# Mutating a nanobody against an ArnR1-like winged helix domain

Greasy and charged side chains lay close together at this site, so a binder had to cover leucines and tyrosine rings while accommodating aspartates and arginines. The target was an ArnR1-like winged helix-turn-helix domain-containing protein from Thermoprotei, possibly just one domain of it. Every structure and effect described here came from computation, with nothing measured in the lab.

Target sequence: MNPREKLLAMLKAMVDRLVSPSDVIASTGLPRYEVLAAFHVFEALGIVKRVYSRGNYRLYQLTEEGVKLLKALEKKGDIKIDVEEVSIEAQEGEATISVEA

Starting nanobody: EVQLQASGGGLVQAGGSLRLSCAASRSISDLVVLGWYRQAPGKQRELVASIVGTDLLIYPDSVKGRFAISRDNAENTVYLQMNSLKPEDTAVYYCNTKDESGGDFWGQGTQVTVSS

Co-folded model of the target and the binder:
Amino acid sequence: MNPREKLLAMLKAMVDRLVSPSDVIASTGLPRYEVLAAFHVFEALGIVKRVYSRGNYRLYQLTEEGVKLLKALEKKGDIKIDVEEVSIEAQEGEATISVEA
Amino acid sequence: EVQLQASGGGLVQAGGSLRLSCAASRSISDLVVLGWYRQAPGKQRELVASIVGTDLLIYPDSVKGRFAISRDNAENTVYLQMNSLKPEDTAVYYCNTKDESGGDFWGQGTQVTVSS
């Protein structure tokens, strides 16, 4: 399975579900270390959101951005990622900052 | 191990209501996730309702406001109240639980058919 196919499989395993990384490992058959590393990236980029945690147990859902990425990956052709800096103009110091990196 | 028995499905007219029940073989108070999924023919199984931890309720937009999940810890039973049913709700409904050790348990399904 190439990297694009692995990414697609992991995202598909999360559609309309509440999942732990273990659920995705079981669904995809991918190596545990690859799935765990992917979840760190998914969370950092807003592809998934954590809806529950206790100790080492974590549950996630795909975000709207995660669904958009899935739909883009299902199409043939290259994916382009636009990275934009968000201006911090409404509040100083303690502003809620959205960064689309 | 958790054994789950779902019941309460049937045929109902659009706009009607059904209540599904899921009896568990052990105490549900220890389980991290209590939930309901459904699967229509040719479609992937999808989350319908979940209780996570003690009080976090999760519903997809397709059922929000129409379906309500609840629990009775004394009876070890999880419920799904389904109101304002639509033909699109026709599916086999499955109950699911997860424990904190990564256990993932599924019941046999109960058929819900909504006629127009």

Numbering is sequential along each chain, not by an antibody scheme. The target offered a loop bearing Asp16, Arg17 and Leu18, a helix bearing Asp23, and strands bearing Val51, Tyr52, Arg54, Tyr57, Leu59 and Gln61. The nanobody met it with all three binding loops (CDRs) and part of its framework. Each mutant was made from, and compared with, the best design so far, called the reference.

## Ile58→Thr

Ile58→Thr, in CDR2, was expected to reduce affinity. Isoleucine had rested against target Leu18, whereas the mutant could not be placed confidently. Threonine is smaller and polar, so it probably covered the leucine less well.

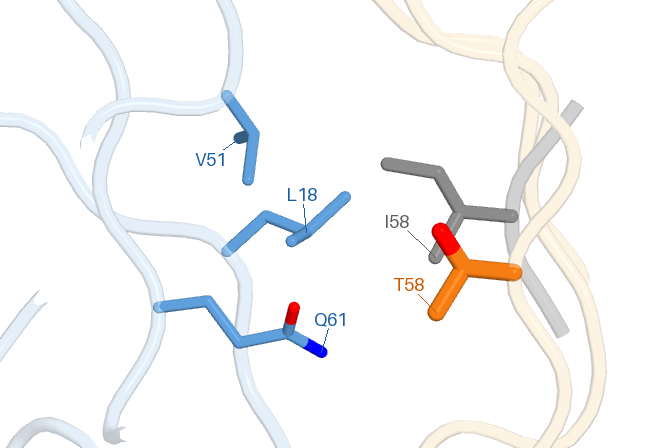
Ile58→Thr with target Leu18, Val51 and Gln61; in close-ups the old side chain is gray, the new one orange and target residues blue. Only one of the repeated predictions is pictured each time, with dashes for its possible hydrogen bonds; only those that persist from model to model count as bonds in the text.

## Val52→Leu

The modelled interaction got weaker with Val52→Leu in CDR2. Valine had leaned on target Tyr52, and no dependable complex emerged with leucine. Both are hydrophobic, but leucine branches farther from the backbone, which suggested that shape mattered.

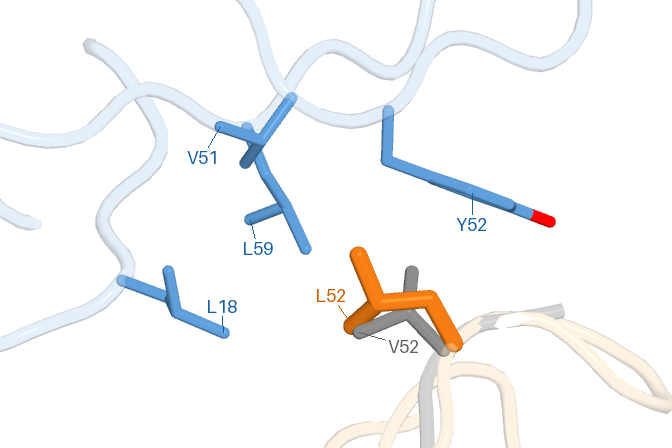
Val52→Leu with target Leu18, Val51, Tyr52 and Leu59.

## Gly102→Ser

Gly102→Ser, in CDR3, left the prediction about level. Glycine had grazed target Tyr57, and serine made no lasting contact. Binder Glu100 gained contact with Tyr57, while framework Tyr37 lost its hydrogen bond to the backbone of target Leu18. Glycine was kept.

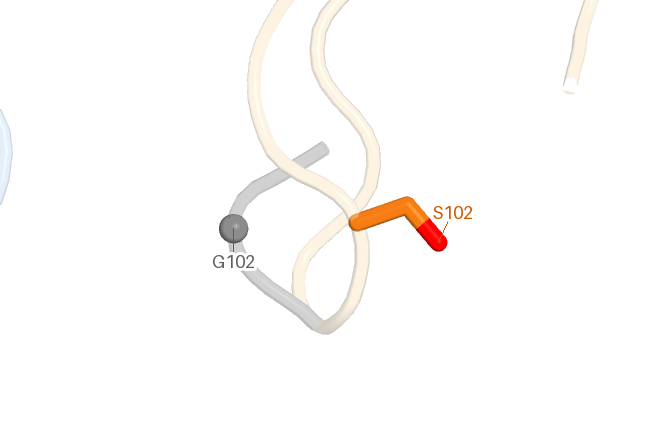
Gly102→Ser, with the old binder laid onto the new pose and no target residue close enough to draw.

## Val52→Gln/Ile58→Phe

Val52→Gln/Ile58→Phe came out behind in the prediction. The original CDR2 residues had covered target Tyr52 and Leu18, respectively, but the mutant's placement was uncertain. Either a polar amide or a bulky ring could have spoiled this nonpolar fit.

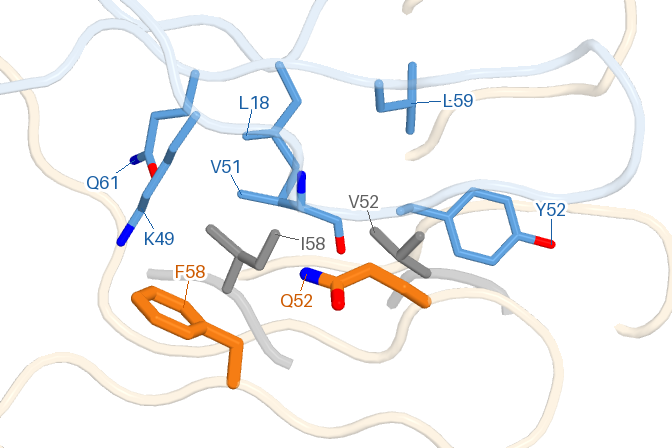
Val52→Gln/Ile58→Phe with target Leu18, Lys49, Val51, Tyr52, Leu59 and Gln61.

## Val33→Leu

Val33→Leu, in CDR1, lowered the expected affinity. Valine had nestled against target Leu18, and leucine gave no reliable binding geometry. The longer side chain may have lacked room.

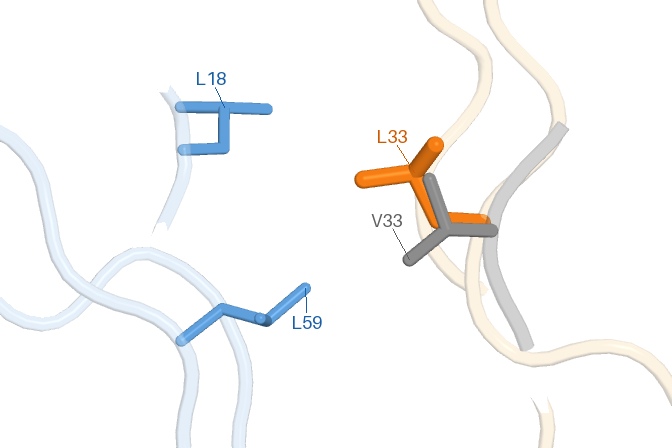
Val33→Leu with target Leu18 and Leu59.

## Val32→Ile

Predicted affinity held roughly steady with Val32→Ile in CDR1. Like valine, isoleucine lay against target Tyr52 and Tyr57. The rings apparently accepted an extra carbon without rewarding it, and valine stayed.

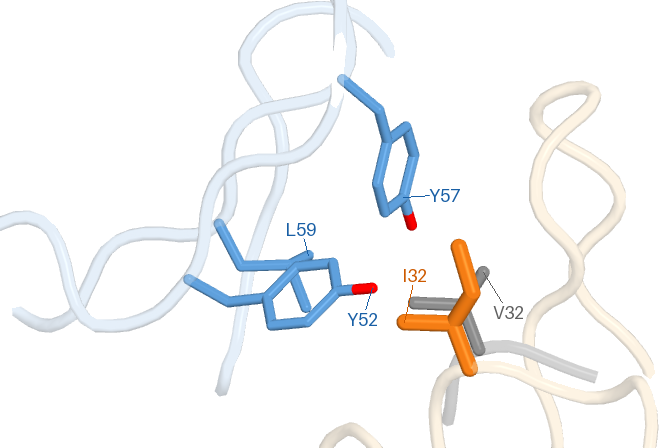
Val32→Ile with target Tyr52, Tyr57 and Leu59.

## Val52→Pro/Ile58→Phe

With Val52→Pro/Ile58→Phe, the modelled interaction weakened. The old contacts with target Tyr52 and Leu18 gave way to an unresolved arrangement. Proline might have distorted CDR2, but Phe58, shared with the glutamine mutant and never tried alone, could also have been responsible.

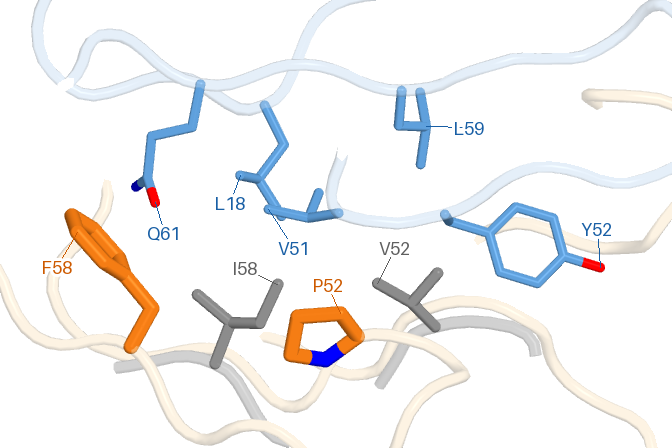
Val52→Pro/Ile58→Phe with target Leu18, Val51, Tyr52, Leu59 and Gln61.

## Val52→Ile/Gly53→Asp

Val52→Ile/Gly53→Asp came out far ahead in the prediction and became the reference. Where valine had met only target Tyr52, isoleucine also reached Leu18 and Leu59. Glycine had just brushed that tyrosine; aspartate lay against it, hydrogen-bonded to it and formed a salt bridge with target Arg54.

Isoleucine adds carbon while keeping valine's branch next to the backbone, which may explain why it fitted where leucine had not. Aspartate supplied a charge complementary to the arginine. Neither CDR2 mutation was tried alone, so the credit belonged to the pair.

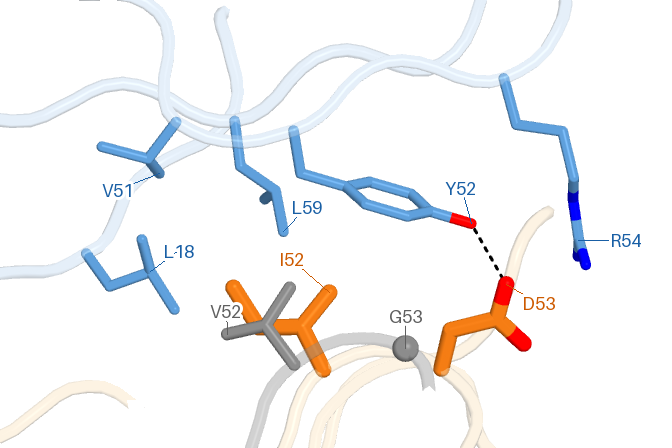
Val52→Ile/Gly53→Asp with target Leu18, Val51, Tyr52, Arg54 and Leu59.

## Ile52→Met/Leu56→Tyr

Ile52→Met/Leu56→Tyr was expected to reduce affinity sharply. In CDR2, Ile52 had spanned target Leu18, Tyr52 and Leu59, while Leu56 skimmed Val51. The mutant had no trustworthy placement. Unbranched methionine may have fitted poorly, or tyrosine may have crowded the loop.

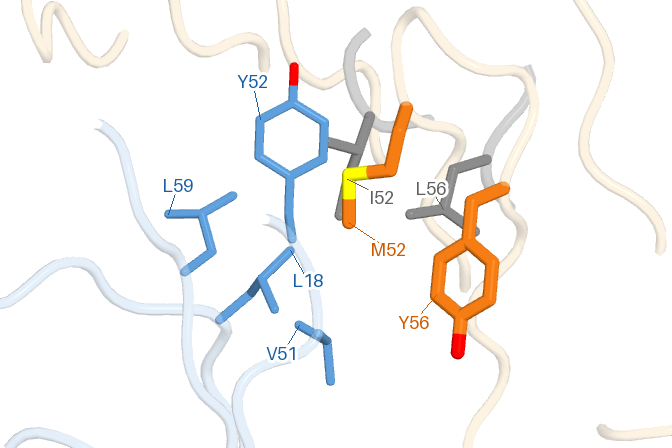
Ile52→Met/Leu56→Tyr with target Leu18, Val51, Tyr52 and Leu59.

## Gly102→His

Gly102→His fell far behind in the prediction. Neither residue touched the target consistently. Binder Glu100 gained contact with target Tyr57, and binder Asp104 formed a salt bridge with target Arg17. Meanwhile, framework Tyr37 and Gln44 lost hydrogen bonds to the backbones of target Leu18 and Lys12.

The serine mutant had lost the same Tyr37 bond harmlessly, so that alone was no explanation. Histidine's greater bulk may have shifted CDR3.

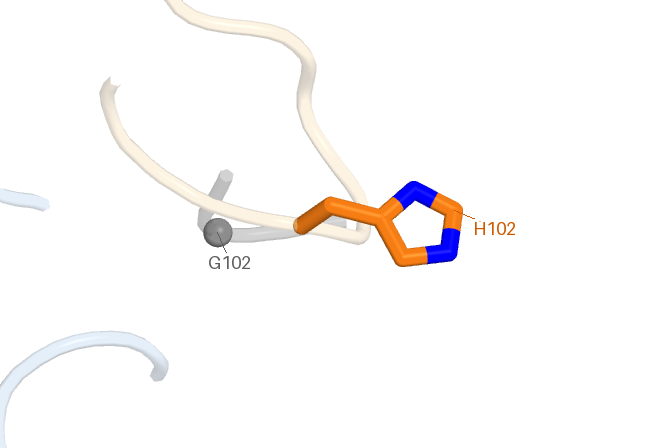
Gly102→His, with the old binder laid onto the new pose and no target residue close enough to draw.

## Val33→Leu again

On the current reference, Val33→Leu made the modelled interaction much weaker. Valine now only grazed target Leu18, Tyr57 and Leu59, yet leucine again left the complex ill-defined. Light contact, it seemed, did not mean spare room.

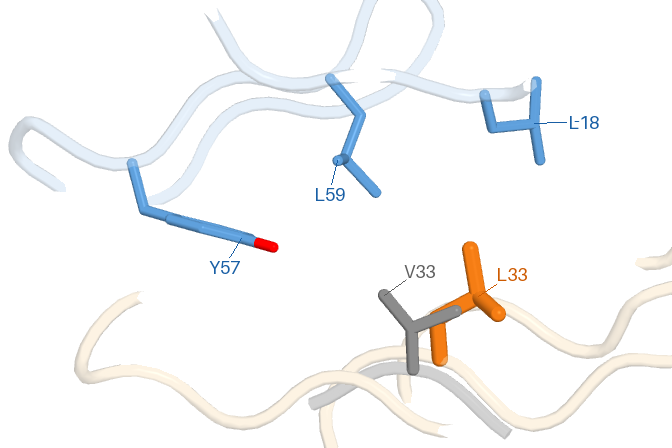
Val33→Leu with target Leu18, Tyr57 and Leu59.

## Ser50→Met

Expected affinity dropped steeply with Ser50→Met in CDR2. Serine had sat at the edge of target Leu18, and the mutant found no convincing position. Methionine suits a leucine chemically, but was probably too long for this space.

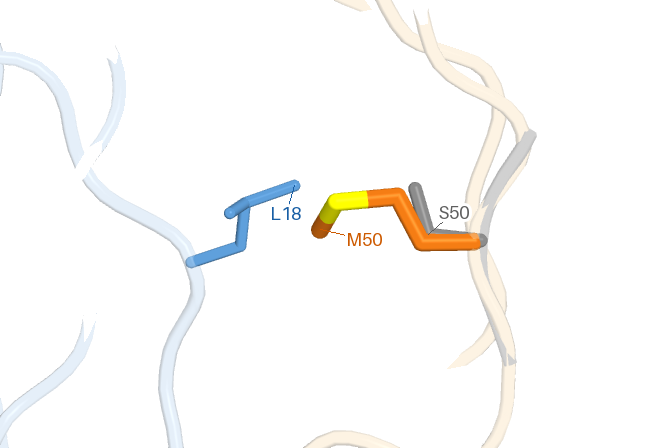
Ser50→Met with target Leu18, the mutant laid onto the earlier design's pose.

## Leu56→Pro

Leu56→Pro came out well behind in the prediction. Leucine had made only glancing contact with target Val51, yet the mutant could not be positioned reliably. Proline removes leucine's reach and constrains the backbone, either of which may have unsettled CDR2.

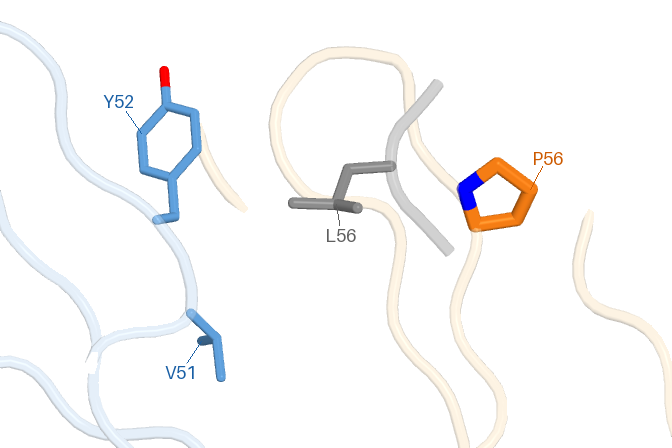
Leu56→Pro with target Val51 and Tyr52, the mutant laid onto the earlier design's pose.

## Asp99→Met

Asp99→Met, in CDR3, was expected to enhance affinity and was carried forward. Both side chains merely brushed target Tyr57, but other CDR3 residues gained contacts. Lys98 hydrogen-bonded to the backbone of target Leu18, Glu100 settled against Tyr57, and Asp104 against Asp23. The benefit therefore looked indirect: removing a charge from this acidic loop may have let it seat better.

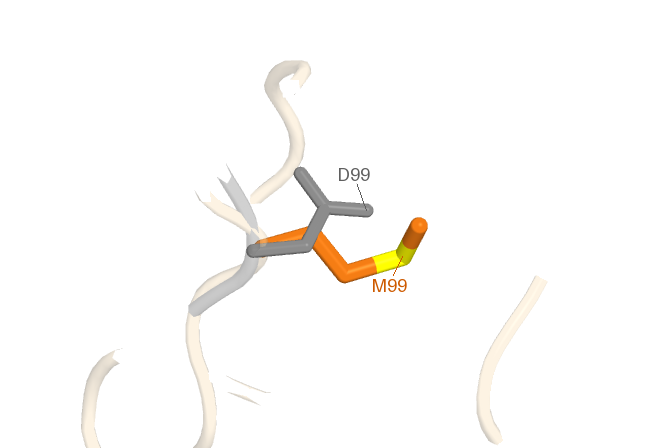
Asp99→Met, with no target residue close enough to draw.

## Leu56→Thr

The modelled interaction became far weaker with Leu56→Thr. Leucine by now lay against target Tyr52, as did threonine. Binder Val32, however, lost contact with that ring, and Val33 with target Leu59. Closer contact between binder Asp53 and target Arg54 did not compensate, nor did parting binder Glu46 from the like-charged target Asp16. Leucine may have been supporting the surrounding hydrophobic fit.

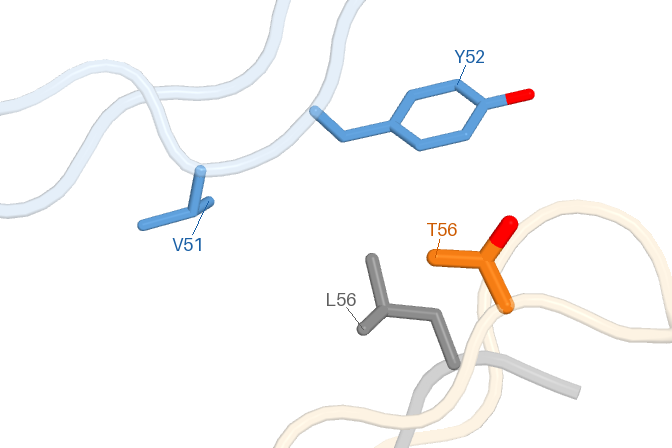
Leu56→Thr with target Val51 and Tyr52.

## Ser50→Asn/Asp53→Pro

Ser50→Asn/Asp53→Pro was predicted to reduce affinity greatly. Ser50 had skimmed target Leu18, while Asp53 engaged Tyr52 and Arg54; the mutant yielded no credible complex. Proline could supply neither aspartate's hydrogen bond nor its salt bridge, and asparagine needed more room than serine. Their effects could not be separated.

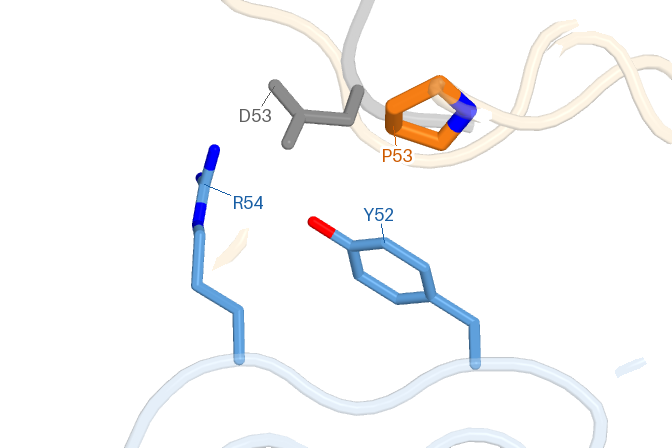
Asp53→Pro with target Tyr52 and Arg54.

## Asp104→Asn

Asp104→Asn, in CDR3, came out ahead in the prediction and became the reference. Aspartate had pressed against target Asp23, putting like charges together. Asparagine, similar in shape but neutral, kept the contact and presumably relieved the repulsion.

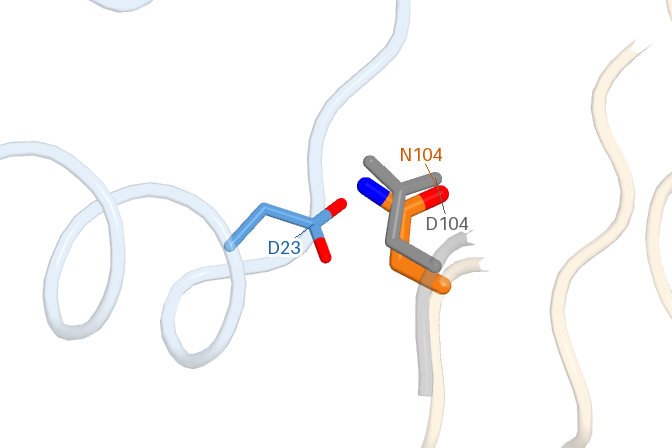
Asp104→Asn with target Asp23.

## Thr54→Glu

Thr54→Glu, in CDR2, made little difference to predicted affinity. Neither side chain made steady contact with the target, so the added charge apparently found no partner. Threonine was retained.

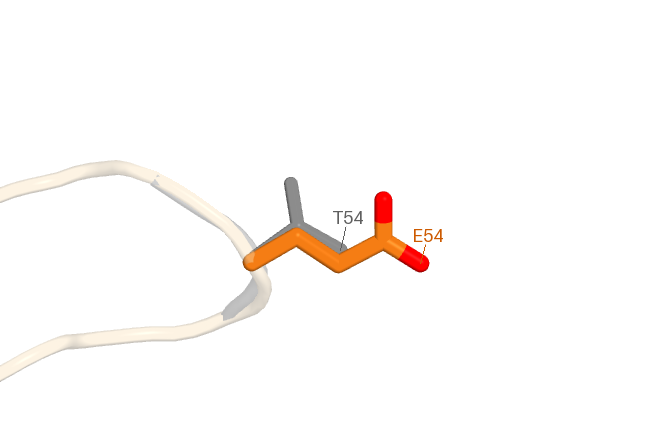
Thr54→Glu, with no target residue close enough to draw.

## Asn104→Lys

With Asn104→Lys, the modelled interaction got much weaker. Asparagine had rested on target Asp23, and lysine left the binder's position in doubt. An opposite charge might seem ideal, but binder Lys98 already paired with Asp23, and target Arg17 lay nearby. A long, positive side chain may have been crowded or repelled.

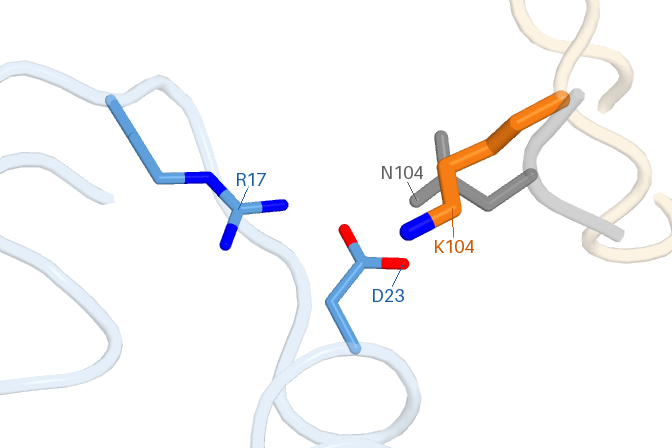
Asn104→Lys with target Arg17 and Asp23.

## The final design

The best design combined Val52→Ile/Gly53→Asp/Asp99→Met/Asp104→Asn. It came out far ahead of the starting nanobody in the prediction, with a confidently modelled interface.

Final sequence: EVQLQASGGGLVQAGGSLRLSCAASRSISDLVVLGWYRQAPGKQRELVASIIDTDLLIYPDSVKGRFAISRDNAENTVYLQMNSLKPEDTAVYYCNTKMESGGNFWGQGTQVTVSS

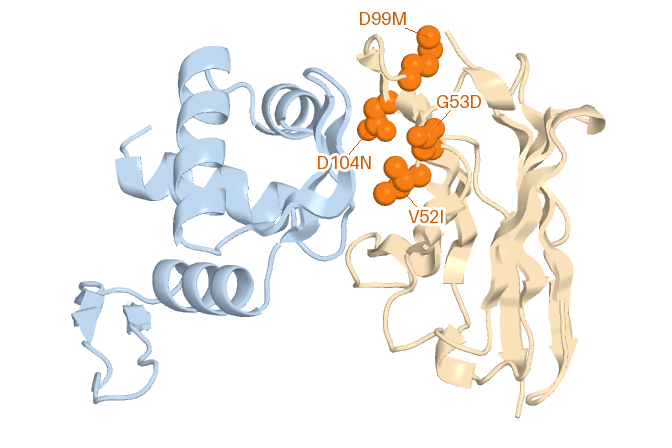
The whole final complex, with the target pale blue, the binder pale orange and side chains that differ from the start as orange spheres.

## What this target wants from a binder

The predictions favored closely fitted aliphatic side chains over the target's hydrophobic surface. Binder Ile52 spanned target Leu18, Tyr52 and Leu59, with valine or isoleucine at binder position 32 against the tyrosines. Val33, Leu56 and Ile58 were best left alone, the last ending up against target Val51 and Gln61.

Among the polar contacts, the favored design paired binder Asp53 with target Arg54 and Tyr52, and binder Lys98 with target Asp23. Binder Glu100 lay against target Arg54 and Tyr57, while framework Tyr37 and Leu47 hydrogen-bonded to the backbones of target Leu18 and Asp16. Neutral residues were preferred at binder positions 99 (methionine) and 104 (asparagine).

The predictions argued against longer side chains at binder positions 33 and 50, leucine at 52, threonine at 56 or 58, histidine at 102 and either charge at 104. Every mutant that put proline into CDR2 also fell behind.